# Mutating a nanobody against Treponema RsfS

The surface this nanobody covered on the ribosomal silencing factor RsfS of Treponema was built around a loop bearing an isoleucine, a tryptophan and an aspartate. Beside it lay hydrophobic side chains from neighboring strands and helices.

Target sequence: MIENFDFYTPALELGKLLRDFKGENVVVLDLRDKNIWTDFFVVCTVTSAAHSAGLEKRVYEFLPEHNLEEYHTKRKSPDGDEWRLIDLGGIVVHLMSETARNFYSLEKIWFDSKNILED

Starting nanobody: QVQLAESGGGLVQAGGSLRLSCAASGRSFSDYSMGWFRQAPGKERDFVAGIRSIGGLTYYADSVKGRFTITRDNYKNTLYLQMDSLKPEDTAVYYCKGETFDFSTLELVPVWGQGTLVTVSS

Computed backbone of the complex, before any changes:
Amino acid sequence: MIENFDFYTPALELGKLLRDFKGENVVVLDLRDKNIWTDFFVVCTVTSAAHSAGLEKRVYEFLPEHNLEEYHTKRKSPDGDEWRLIDLGGIVVHLMSETARNFYSLEKIWFDSKNILED
Amino acid sequence: QVQLAESGGGLVQAGGSLRLSCAASGRSFSDYSMGWFRQAPGKERDFVAGIRSIGGLTYYADSVKGRFTITRDNYKNTLYLQMDSLKPEDTAVYYCKGETFDFSTLELVPVWGQGTLVTVSS
């Protein structure tokens, strides 16, 4: 049985979670009117591999509370050590070094998308 | 990398039903989020219904809610649109769309079918 799932609320809460655990430049991009592939990107700058791993653990701890699950996609970012993906279906989480974030410019590609996470 | 072909269009009287199919060939159909769009003469192509690659979530344009049902069969690599209670306003060419994000090129990758005509007579 397929039911509509609300990805808006958990996307916002993931953004807040990443910010609370010292993720930098956290944005939550609303993509719902731009494509049919996914609903939200949650994008976060990390400062080290250890920081990235720590945030990733927090994301995994978040999932069961919100009835989310990771879908193991076979695709990896082109810069795997600098850019980690967690695919939740309606939300894609991006943990990126500052260097990768500036180089790939995910936010620029969707420049017309609204960041729904308030400062 | 995936190719799409629609079928099932035709002429139907108002109040009738049709079922559209979109057959996919190529690899990785299950990785694509799929949707139906339609274009009436003189109008822009409008969203009709979508179904995610993951979780099977469906969503509909307000104009078709309760009348149309989108489904997918990943074994048959086929997308369906069941159209019930058809109205003359539903007359359009219906297009199947697949979409995925290519992380190596950082692009949304749309794939479109050629379209199938649905004509609803009053």
């Amino acid at each position: 049985m397929i039911e509509n799932f609300d990805f808006y609320t958990p996307a916002l809460e993931l953004g807040k979670l990443l910010r609370d655990f010292k993720g930098e430049n956290v944005v939550v991009l609303d993509l719902r009117d731009k494509n049919i592939w996914t609903d939200f990107f949650v994008v976060c700058t990390v400062t080290s591999a250890a920081h990235s791993a720590g945030l990733e653990k927090r994301v995994y701890e978040f999932l069961p509370e919100h009835n989310l699950e990771e879908y193991h996609t076979k695709r990896k970012s082109p810069d795997g050590d600098e850019w980690r993906l967690i695919d939740l279906g309606g939300i894609v989480v991006h943990l990126m070094s500052e260097t990768a974030r500036n180089f790939y410019s995910l936010e620029k590609i969707w420049f017309d998308s609204k960041n729904i996470l308030e400062d | 990398q995936v190719q799409l072909a629609e079928s099932g269009g035709g002429l139907v009287q108002a109040g009738g039903s049709l079922r559209l199919s979109c057959a996919a060939s190529g690899r990785s159909f299950s990785d694509y989020s799929m949707g139906w769009f339609r274009q009436a003469p003189g109008k822009e192509r409008d969203f009709v219904a979508g179904i995610r690659s993951i979780g099977g979530l469906t969503y509909y344009a307000d104009s078709v809610k309760g009348r149309f049902t989108i489904t997918r069969d990943n074994y048959k690599n086929t997308l369906y649109l069941q159209m019930d209670s058809l109205k003359p306003e539903d007359t359009a060419v219906y297009y199947c769309k697949g979409e995925t994000f290519d992380f190596s090129t950082l692009e949304l990758v749309p794939v479109w079918g050629q379209g199938t005509l649905v004509t609803v007579s009053s």

Nothing was measured in a laboratory: the structures were predicted, and every effect was judged from them. Numbering is sequential along each chain, not an antibody scheme. Each step mutated the working design, the best nanobody so far.

## Step 1: Arg52Met + Lys97Met + Glu99Asp

Arg52 in CDR2 formed a salt bridge with target Asp39 and a hydrogen bond to the target's Ile36 backbone. In CDR3, Lys97 and Glu99 also contacted target Ile36. Looking at these mutations, the predicted binding verdict was strongly unfavorable. No reliable pose emerged. Methionine cannot form a salt bridge, a plausible but unisolated cause.

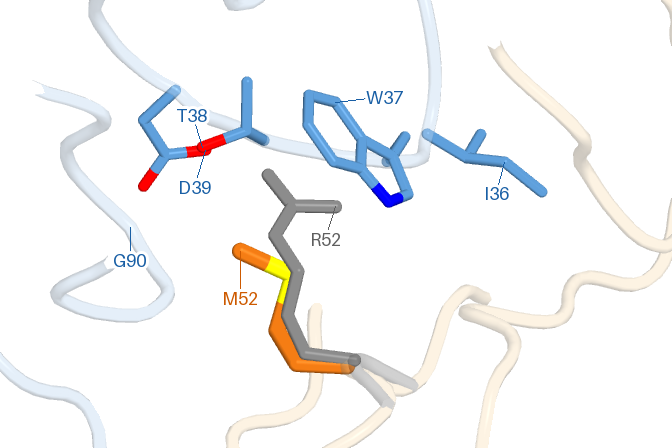
Arg52Met, overlaid on the earlier pose near target Ile36, Trp37 and Asp39, with the old side chain gray, the new one orange and target residues blue. Only one of the repeated predictions is pictured each time, with dashes for its possible hydrogen bonds; the text follows the consensus of the predictions, so the two can differ.

## Step 2: Tyr59Trp + Phe101Ile + Phe103Leu

Tyr59 in CDR2 hydrogen-bonded to the target's Ile36 backbone, while both CDR3 phenylalanines rested on target Trp37. According to the structural model, the trio greatly decreased binding. The complex was poorly defined, perhaps because a hydroxyl and both phenyl rings were lost together.

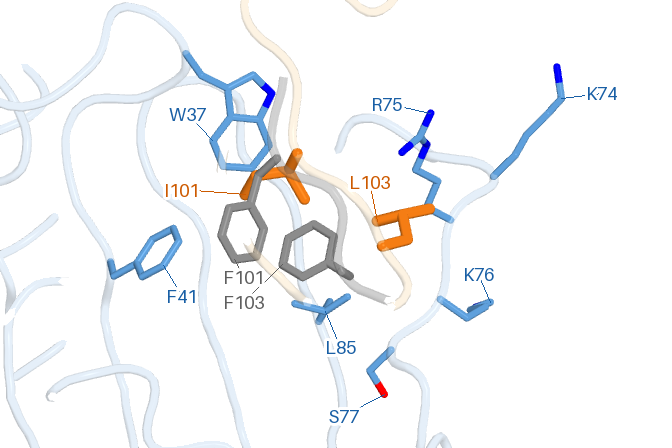
Phe101Ile and Phe103Leu, overlaid on the earlier pose near target Trp37, Arg75 and Leu85.

## Step 3: Asp31Phe

Asp31 in CDR1 had no consistent target contact. Against the target, this variant was predicted to perform far worse than the working design. Its placement was uncertain, and the contacts offered no explanation.

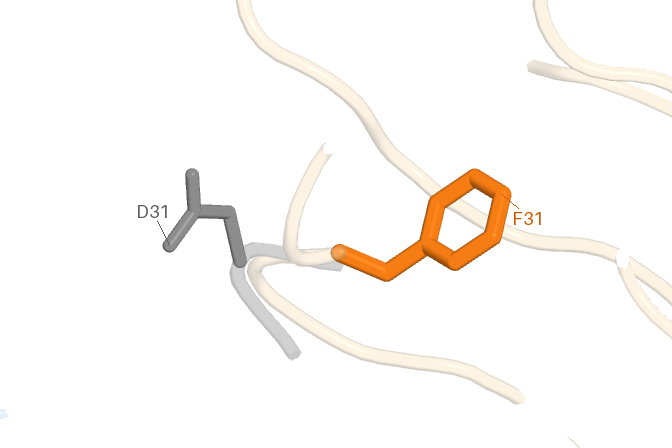
Asp31Phe, overlaid on the earlier pose, with no target residue close enough to draw.

## Step 4: Leu108Tyr

Leu108 in CDR3 lay against target Asn35 and Trp110. Our calculations indicated that tyrosine strongly disfavored complex formation. No dependable pose remained; possibly the hydroxyl-tipped ring was hard to accommodate here.

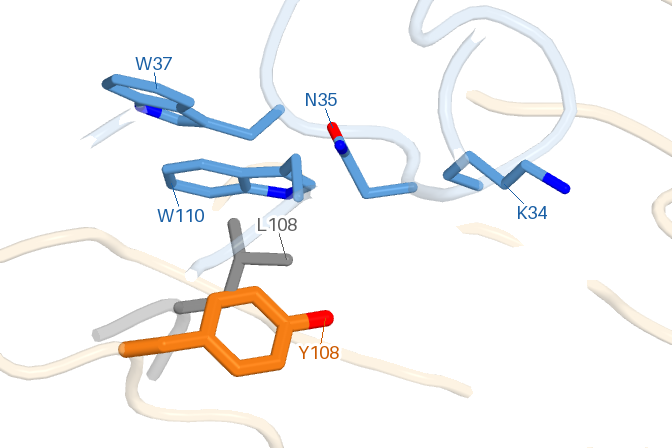
Leu108Tyr near target Asn35, Trp37 and Trp110.

## Step 5: Leu57Ser + Thr100Arg + Phe101Leu

Leu57 in CDR2 touched target Phe5 and Phe7. Thr100 grazed target Trp37, and Phe101 contacted both it and target Trp110. The computed binding verdict was strongly unfavorable. The model found no convincing arrangement, perhaps because serine and leucine offered less hydrophobic surface than the residues they replaced.

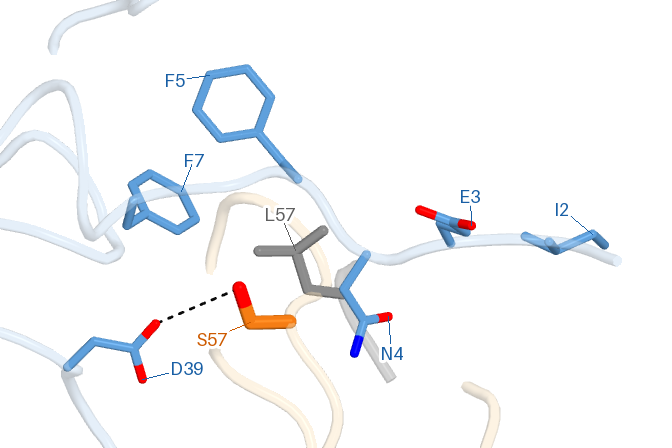
Leu57Ser near target Phe5 and Phe7.

## Step 6: Phe103Ile

Phe103 sat against target Trp37, Trp83 and Leu85. According to the structural model, isoleucine sharply decreased binding. The pose became unreliable. Since both residues are hydrophobic, the flat ring itself probably mattered.

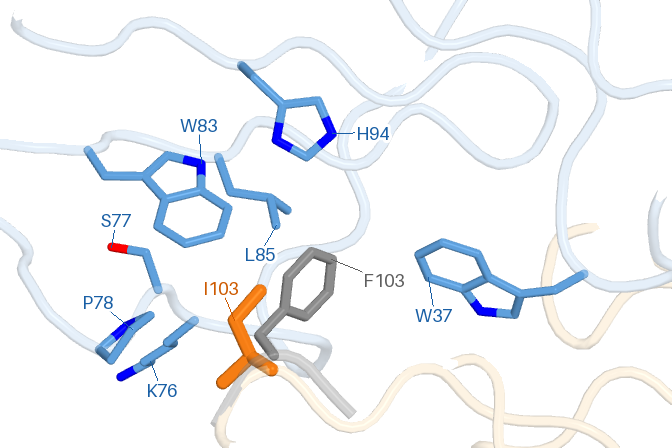
Phe103Ile near target Trp37, Trp83 and Leu85.

## Step 7: Ile54Thr + Tyr59Thr

Ile54 in CDR2 touched target Tyr71 and Gly89, and Tyr59 bonded to the target's Ile36 backbone. This variant was predicted to perform worse than the working design. Its pose was uncertain, though threonine was probably too short to preserve the tyrosine's hydrogen bond.

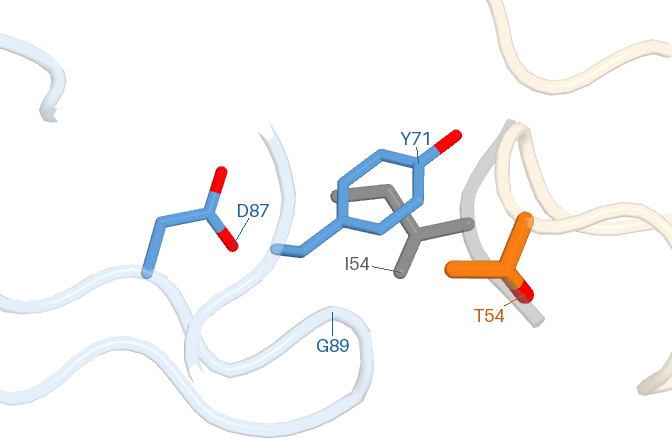
Ile54Thr near target Tyr71 and Gly89.

## Step 8: Leu57Phe

Leu57 rested on target Phe5 and Phe7. Our calculations indicated that phenylalanine favored complex formation, and it entered the working design. The ring kept those partners and added target Ile2 and Tyr71. Nearby, binder Thr58 gained backbone hydrogen bonds with target Ile2 and Asn4, and binder Tyr60 met target Glu3. The larger ring seemingly filled out an aromatic cluster and helped hold the target's N-terminus alongside CDR2.

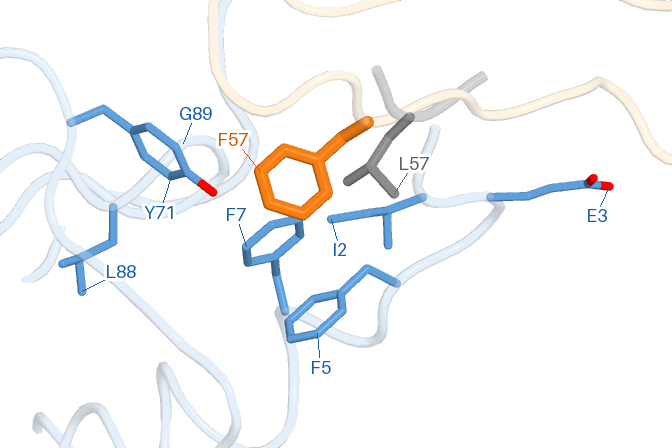
Leu57Phe near target Ile2, Phe5, Phe7 and Tyr71.

## Step 9: Arg52Trp + Leu106Met

Arg52 paired with target Asp39 and bonded to the backbone of target Ile36 and Trp37. The binder's Leu106, in CDR3, touched target Trp83 and Tyr104. The predicted binding verdict was strongly unfavorable. No trustworthy pose resulted. As in step 1, losing the arginine's charge and hydrogen bonds was the likely, unproven cause.

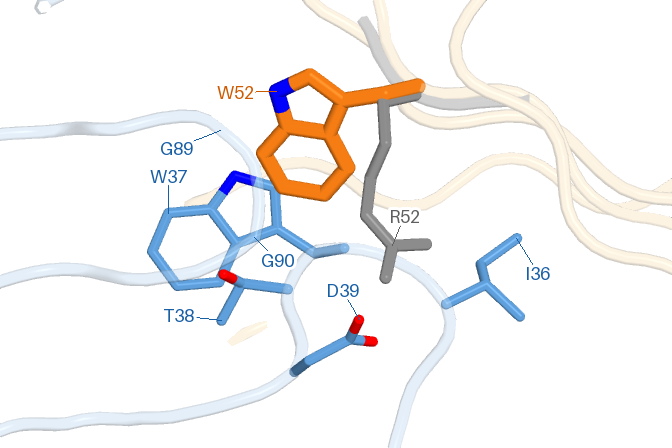
Arg52Trp, overlaid on the earlier pose near target Ile36, Trp37 and Asp39.

## Step 10: Ser53Ala + Ile54His + Phe103Tyr

Ser53 had no lasting contact, Ile54 touched target Tyr71, His72 and Gly89, and Phe103 met target Trp37, Arg75, Trp83 and Leu85. According to the structural model, the combination increased binding, so all three were kept. Ala53 remained out of contact and His54 retained only target Tyr71, while Tyr103 kept the phenylalanine's partners and added target His94. Preserving the ring while extending its reach may have helped, but no mutation was tested alone.

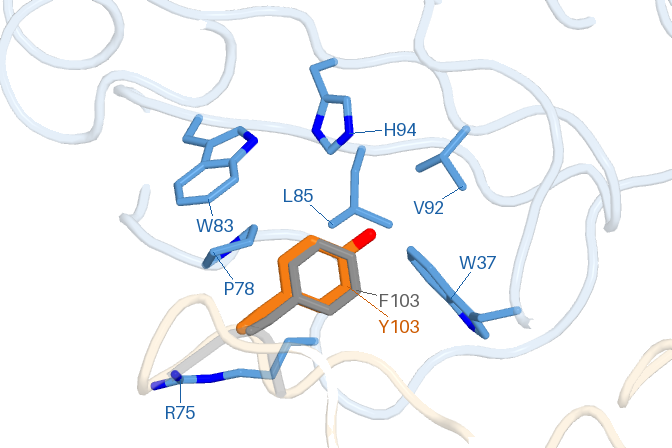
Phe103Tyr near target Trp37, Trp83, Leu85 and His94.

## Step 11: Tyr103Leu + Ser104Thr

Tyr103 spanned the patch from target Trp37 to His94, whereas binder Ser104 made no regular contact. This variant was predicted to perform worse than the working design. Leu103 lost both of those partners and Thr104 added none, again suggesting a need for a ring at 103. A new bond between binder Phe101 and target Arg75 did not compensate.

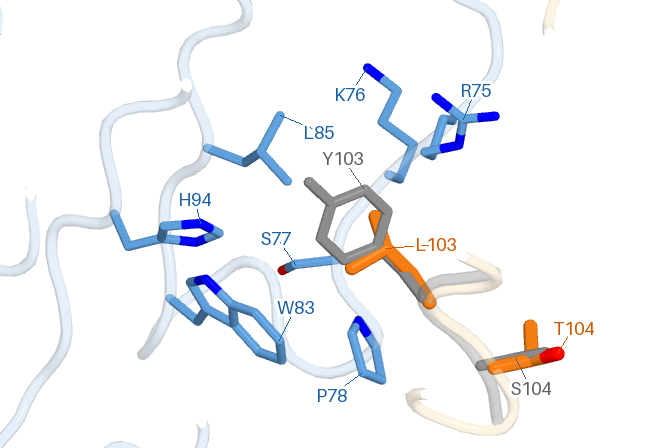
Tyr103Leu and Ser104Thr near target Arg75, Trp83, Leu85 and His94.

## Step 12: Gly56Ala + Leu108Phe

Gly56 in CDR2 shared a backbone hydrogen bond with target Ile2, and Leu108 touched target Asn35, Trp37 and Trp110. Our calculations indicated that the pair was roughly neutral toward complex formation, and it was not kept. Ala56 preserved the bond, while Phe108 traded target Trp110 for Leu31 and Thr38, apparently an even exchange. Unlike tyrosine in step 4, this ring was tolerated, though in a different background.

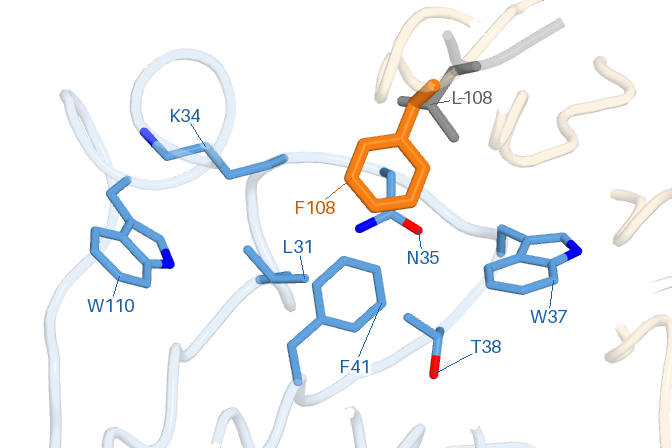
Leu108Phe near target Leu31, Trp37, Thr38 and Trp110.

## Step 13: Ser33Ala + Leu106Ile

Ser33 in CDR1 hydrogen-bonded to the target's Trp37 backbone, and binder Leu106 contacted target Trp83, Tyr104 and Ile109. The predicted binding verdict was favorable, and both mutations were carried forward. Ala33 gave up the bond but nestled against target Ile36 and Trp37. Ile106 touched target Trp83 and Leu106, while binder Phe101 gained target Leu106 and Ile109. Better hydrophobic packing may explain the gain, which belonged to the pair.

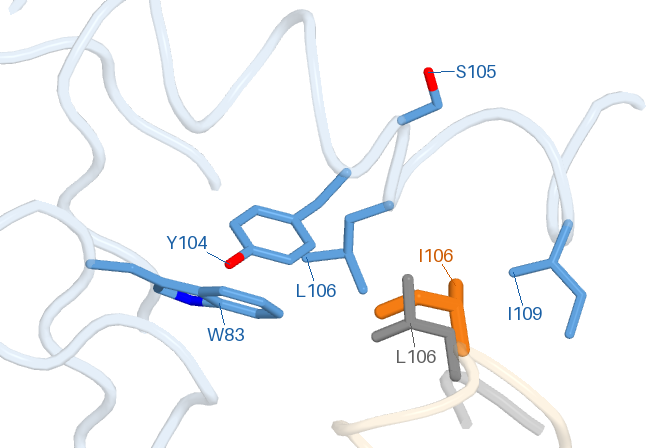
Leu106Ile near target Trp83, Tyr104, Leu106 and Ile109.

## Step 14: Ile106Asn

Ile106 lay against target Trp83 and Leu106. According to the structural model, asparagine left binding essentially unaffected, so isoleucine stayed. Asn106 lost target Trp83 but hydrogen-bonded to the target's Ser105 backbone, and binder Tyr103 and Ser104 reached target Pro78. These gains probably offset the lost packing.

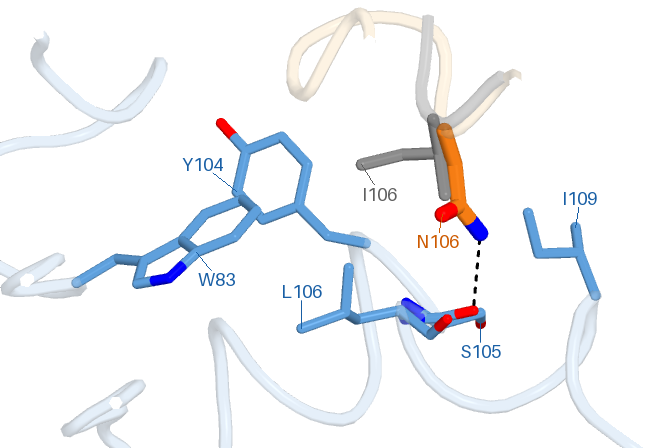
Ile106Asn near target Trp83, Ser105 and Leu106.

## Step 15: Phe57Arg + Ile106Phe

Phe57 contacted target Ile2, Phe5, Phe7 and Tyr71, and Ile106 touched target Trp83 and Leu106. This variant was predicted to perform far worse than the working design. Arg57 formed salt bridges with target Glu3 and Asp39, and Phe106 reached target Phe41, His94 and Met96. However, the pose shifted and CDR2 lost its backbone bonds to target Ile2, which likely outweighed the new contacts.

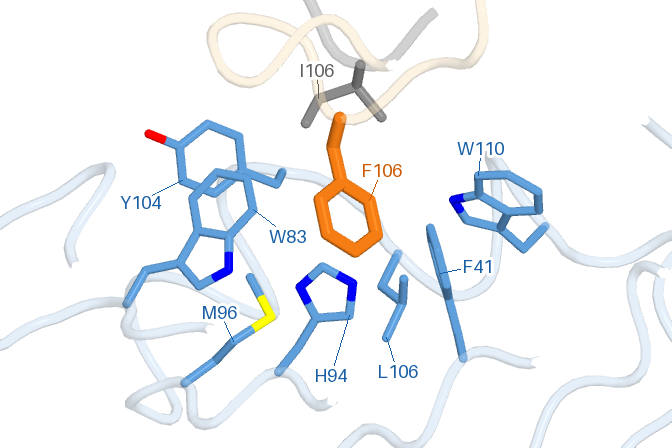
Ile106Phe near target Phe41, Trp83, His94 and Met96.

## Step 16: Glu99Asp + Thr100Val

Glu99 touched target Asn35 and bonded to the target's Ile36 backbone, while Thr100 only brushed target Trp37. Our calculations indicated that the pair disfavored complex formation. Asp99 kept the bond but exchanged target Asn35 for Trp37, and Val100 stayed marginal. The shorter acid may have fitted less well, though the contacts explained little.

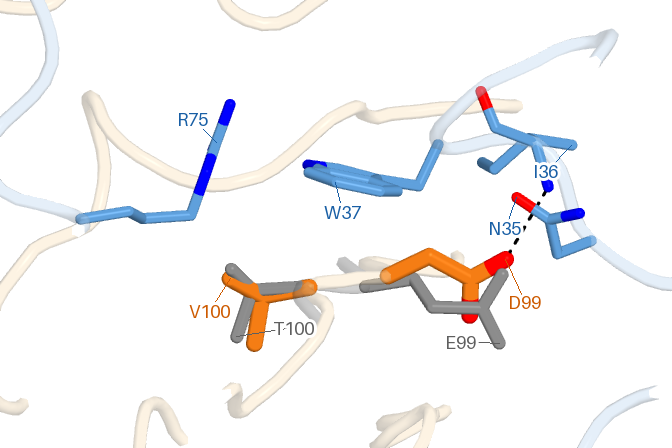
Glu99Asp and Thr100Val near target Asn35, Ile36 and Trp37.

## Step 17: His54Val + Phe57Arg

His54 and Phe57 both touched target Tyr71, with Phe57 also covering target Ile2, Phe5 and Phe7. The computed binding verdict was unfavorable. Val54 contacted target Tyr71 and His72, but Arg57 kept only the phenylalanines, and the backbone bonds to target Ile2 and Asn4 disappeared. The resemblance to step 15 suggested that arginine at 57 loosened the hold on the N-terminus.

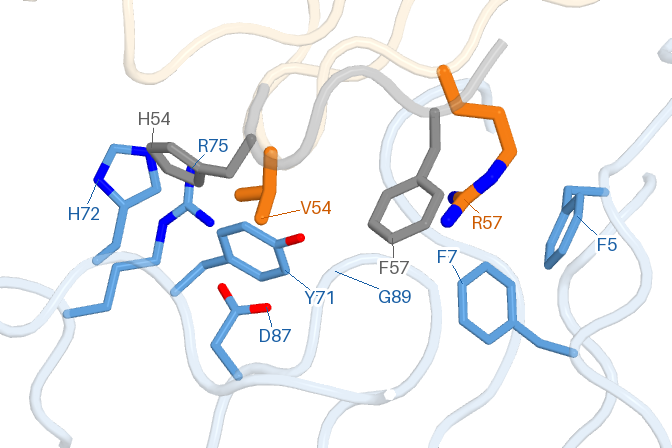
His54Val and Phe57Arg near target Phe5, Phe7, Tyr71 and His72.

## Step 18: Asp31Asn + Gly55Ile + Tyr103Ala

Asp31 skimmed target Trp37 and Arg75, Gly55 skimmed target Ile2 and Tyr71, and Tyr103 rested on target Trp37, Trp83, Leu85 and His94. According to the structural model, the trio greatly decreased binding. No credible pose remained. Removing the ring at 103 probably contributed, as may have replacing a flexible loop glycine.

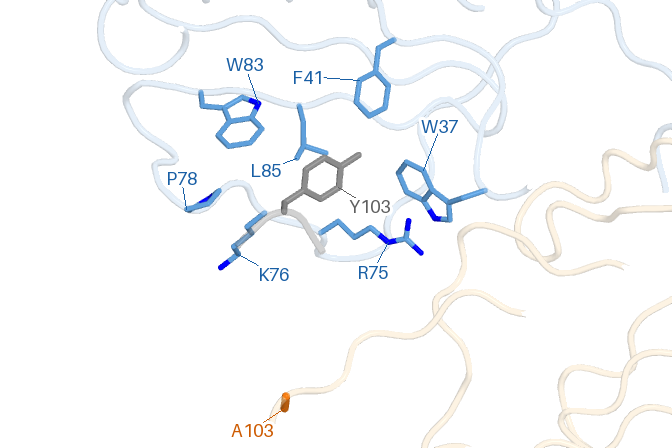
Tyr103Ala, overlaid on the earlier pose near target Trp37, Trp83 and Leu85.

## The final design

The best design came from step 13 and carried Ser33Ala + Ser53Ala + Ile54His + Leu57Phe + Phe103Tyr + Leu106Ile. Its interface was confidently modelled, and its predicted binding was far better than the start's.

Final nanobody: QVQLAESGGGLVQAGGSLRLSCAASGRSFSDYAMGWFRQAPGKERDFVAGIRAHGGFTYYADSVKGRFTITRDNYKNTLYLQMDSLKPEDTAVYYCKGETFDYSTIELVPVWGQGTLVTVSS

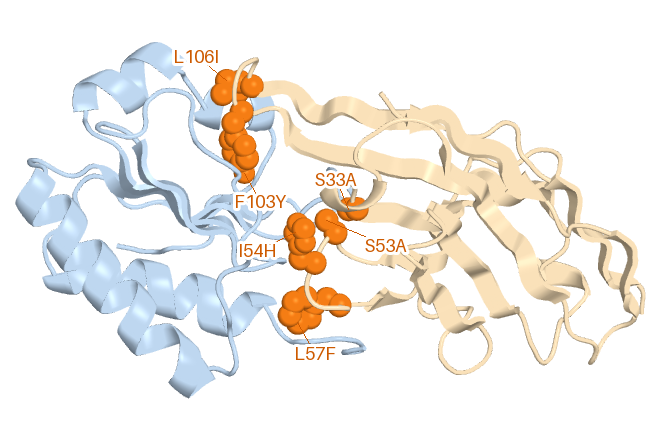
The final complex, with the target pale blue, the binder pale orange and side chains differing from the start as orange spheres.

## What this target wants from a binder

The predictions favored a close grip on the target's Ile36 and Trp37 loop. Binder Arg52, Tyr59 and Glu99 bonded to its backbone, Arg52 also paired with target Asp39, and Ala33 and Lys97 packed against it. Every variant replacing Arg52, Tyr59 or Glu99 fared worse, although always with other mutations present.

On either side, the predictions favored aromatic rings. Binder Phe57 joined target Phe5, Phe7 and Tyr71 and accompanied backbone pairing with the target's N-terminus. Binder Phe101 lay against target Trp37 and Trp110, and position 103 needed phenylalanine or tyrosine against target Trp37, Trp83 and Leu85. Binder position 106 was more forgiving, accepting isoleucine or asparagine.

The predictions argued most directly against isoleucine at 103, tyrosine at 108 and phenylalanine at 31, each tested alone. Combined mutations also cautioned against other nonaromatic residues at 101 or 103 and serine or arginine at 57, even when arginine offered new salt bridges.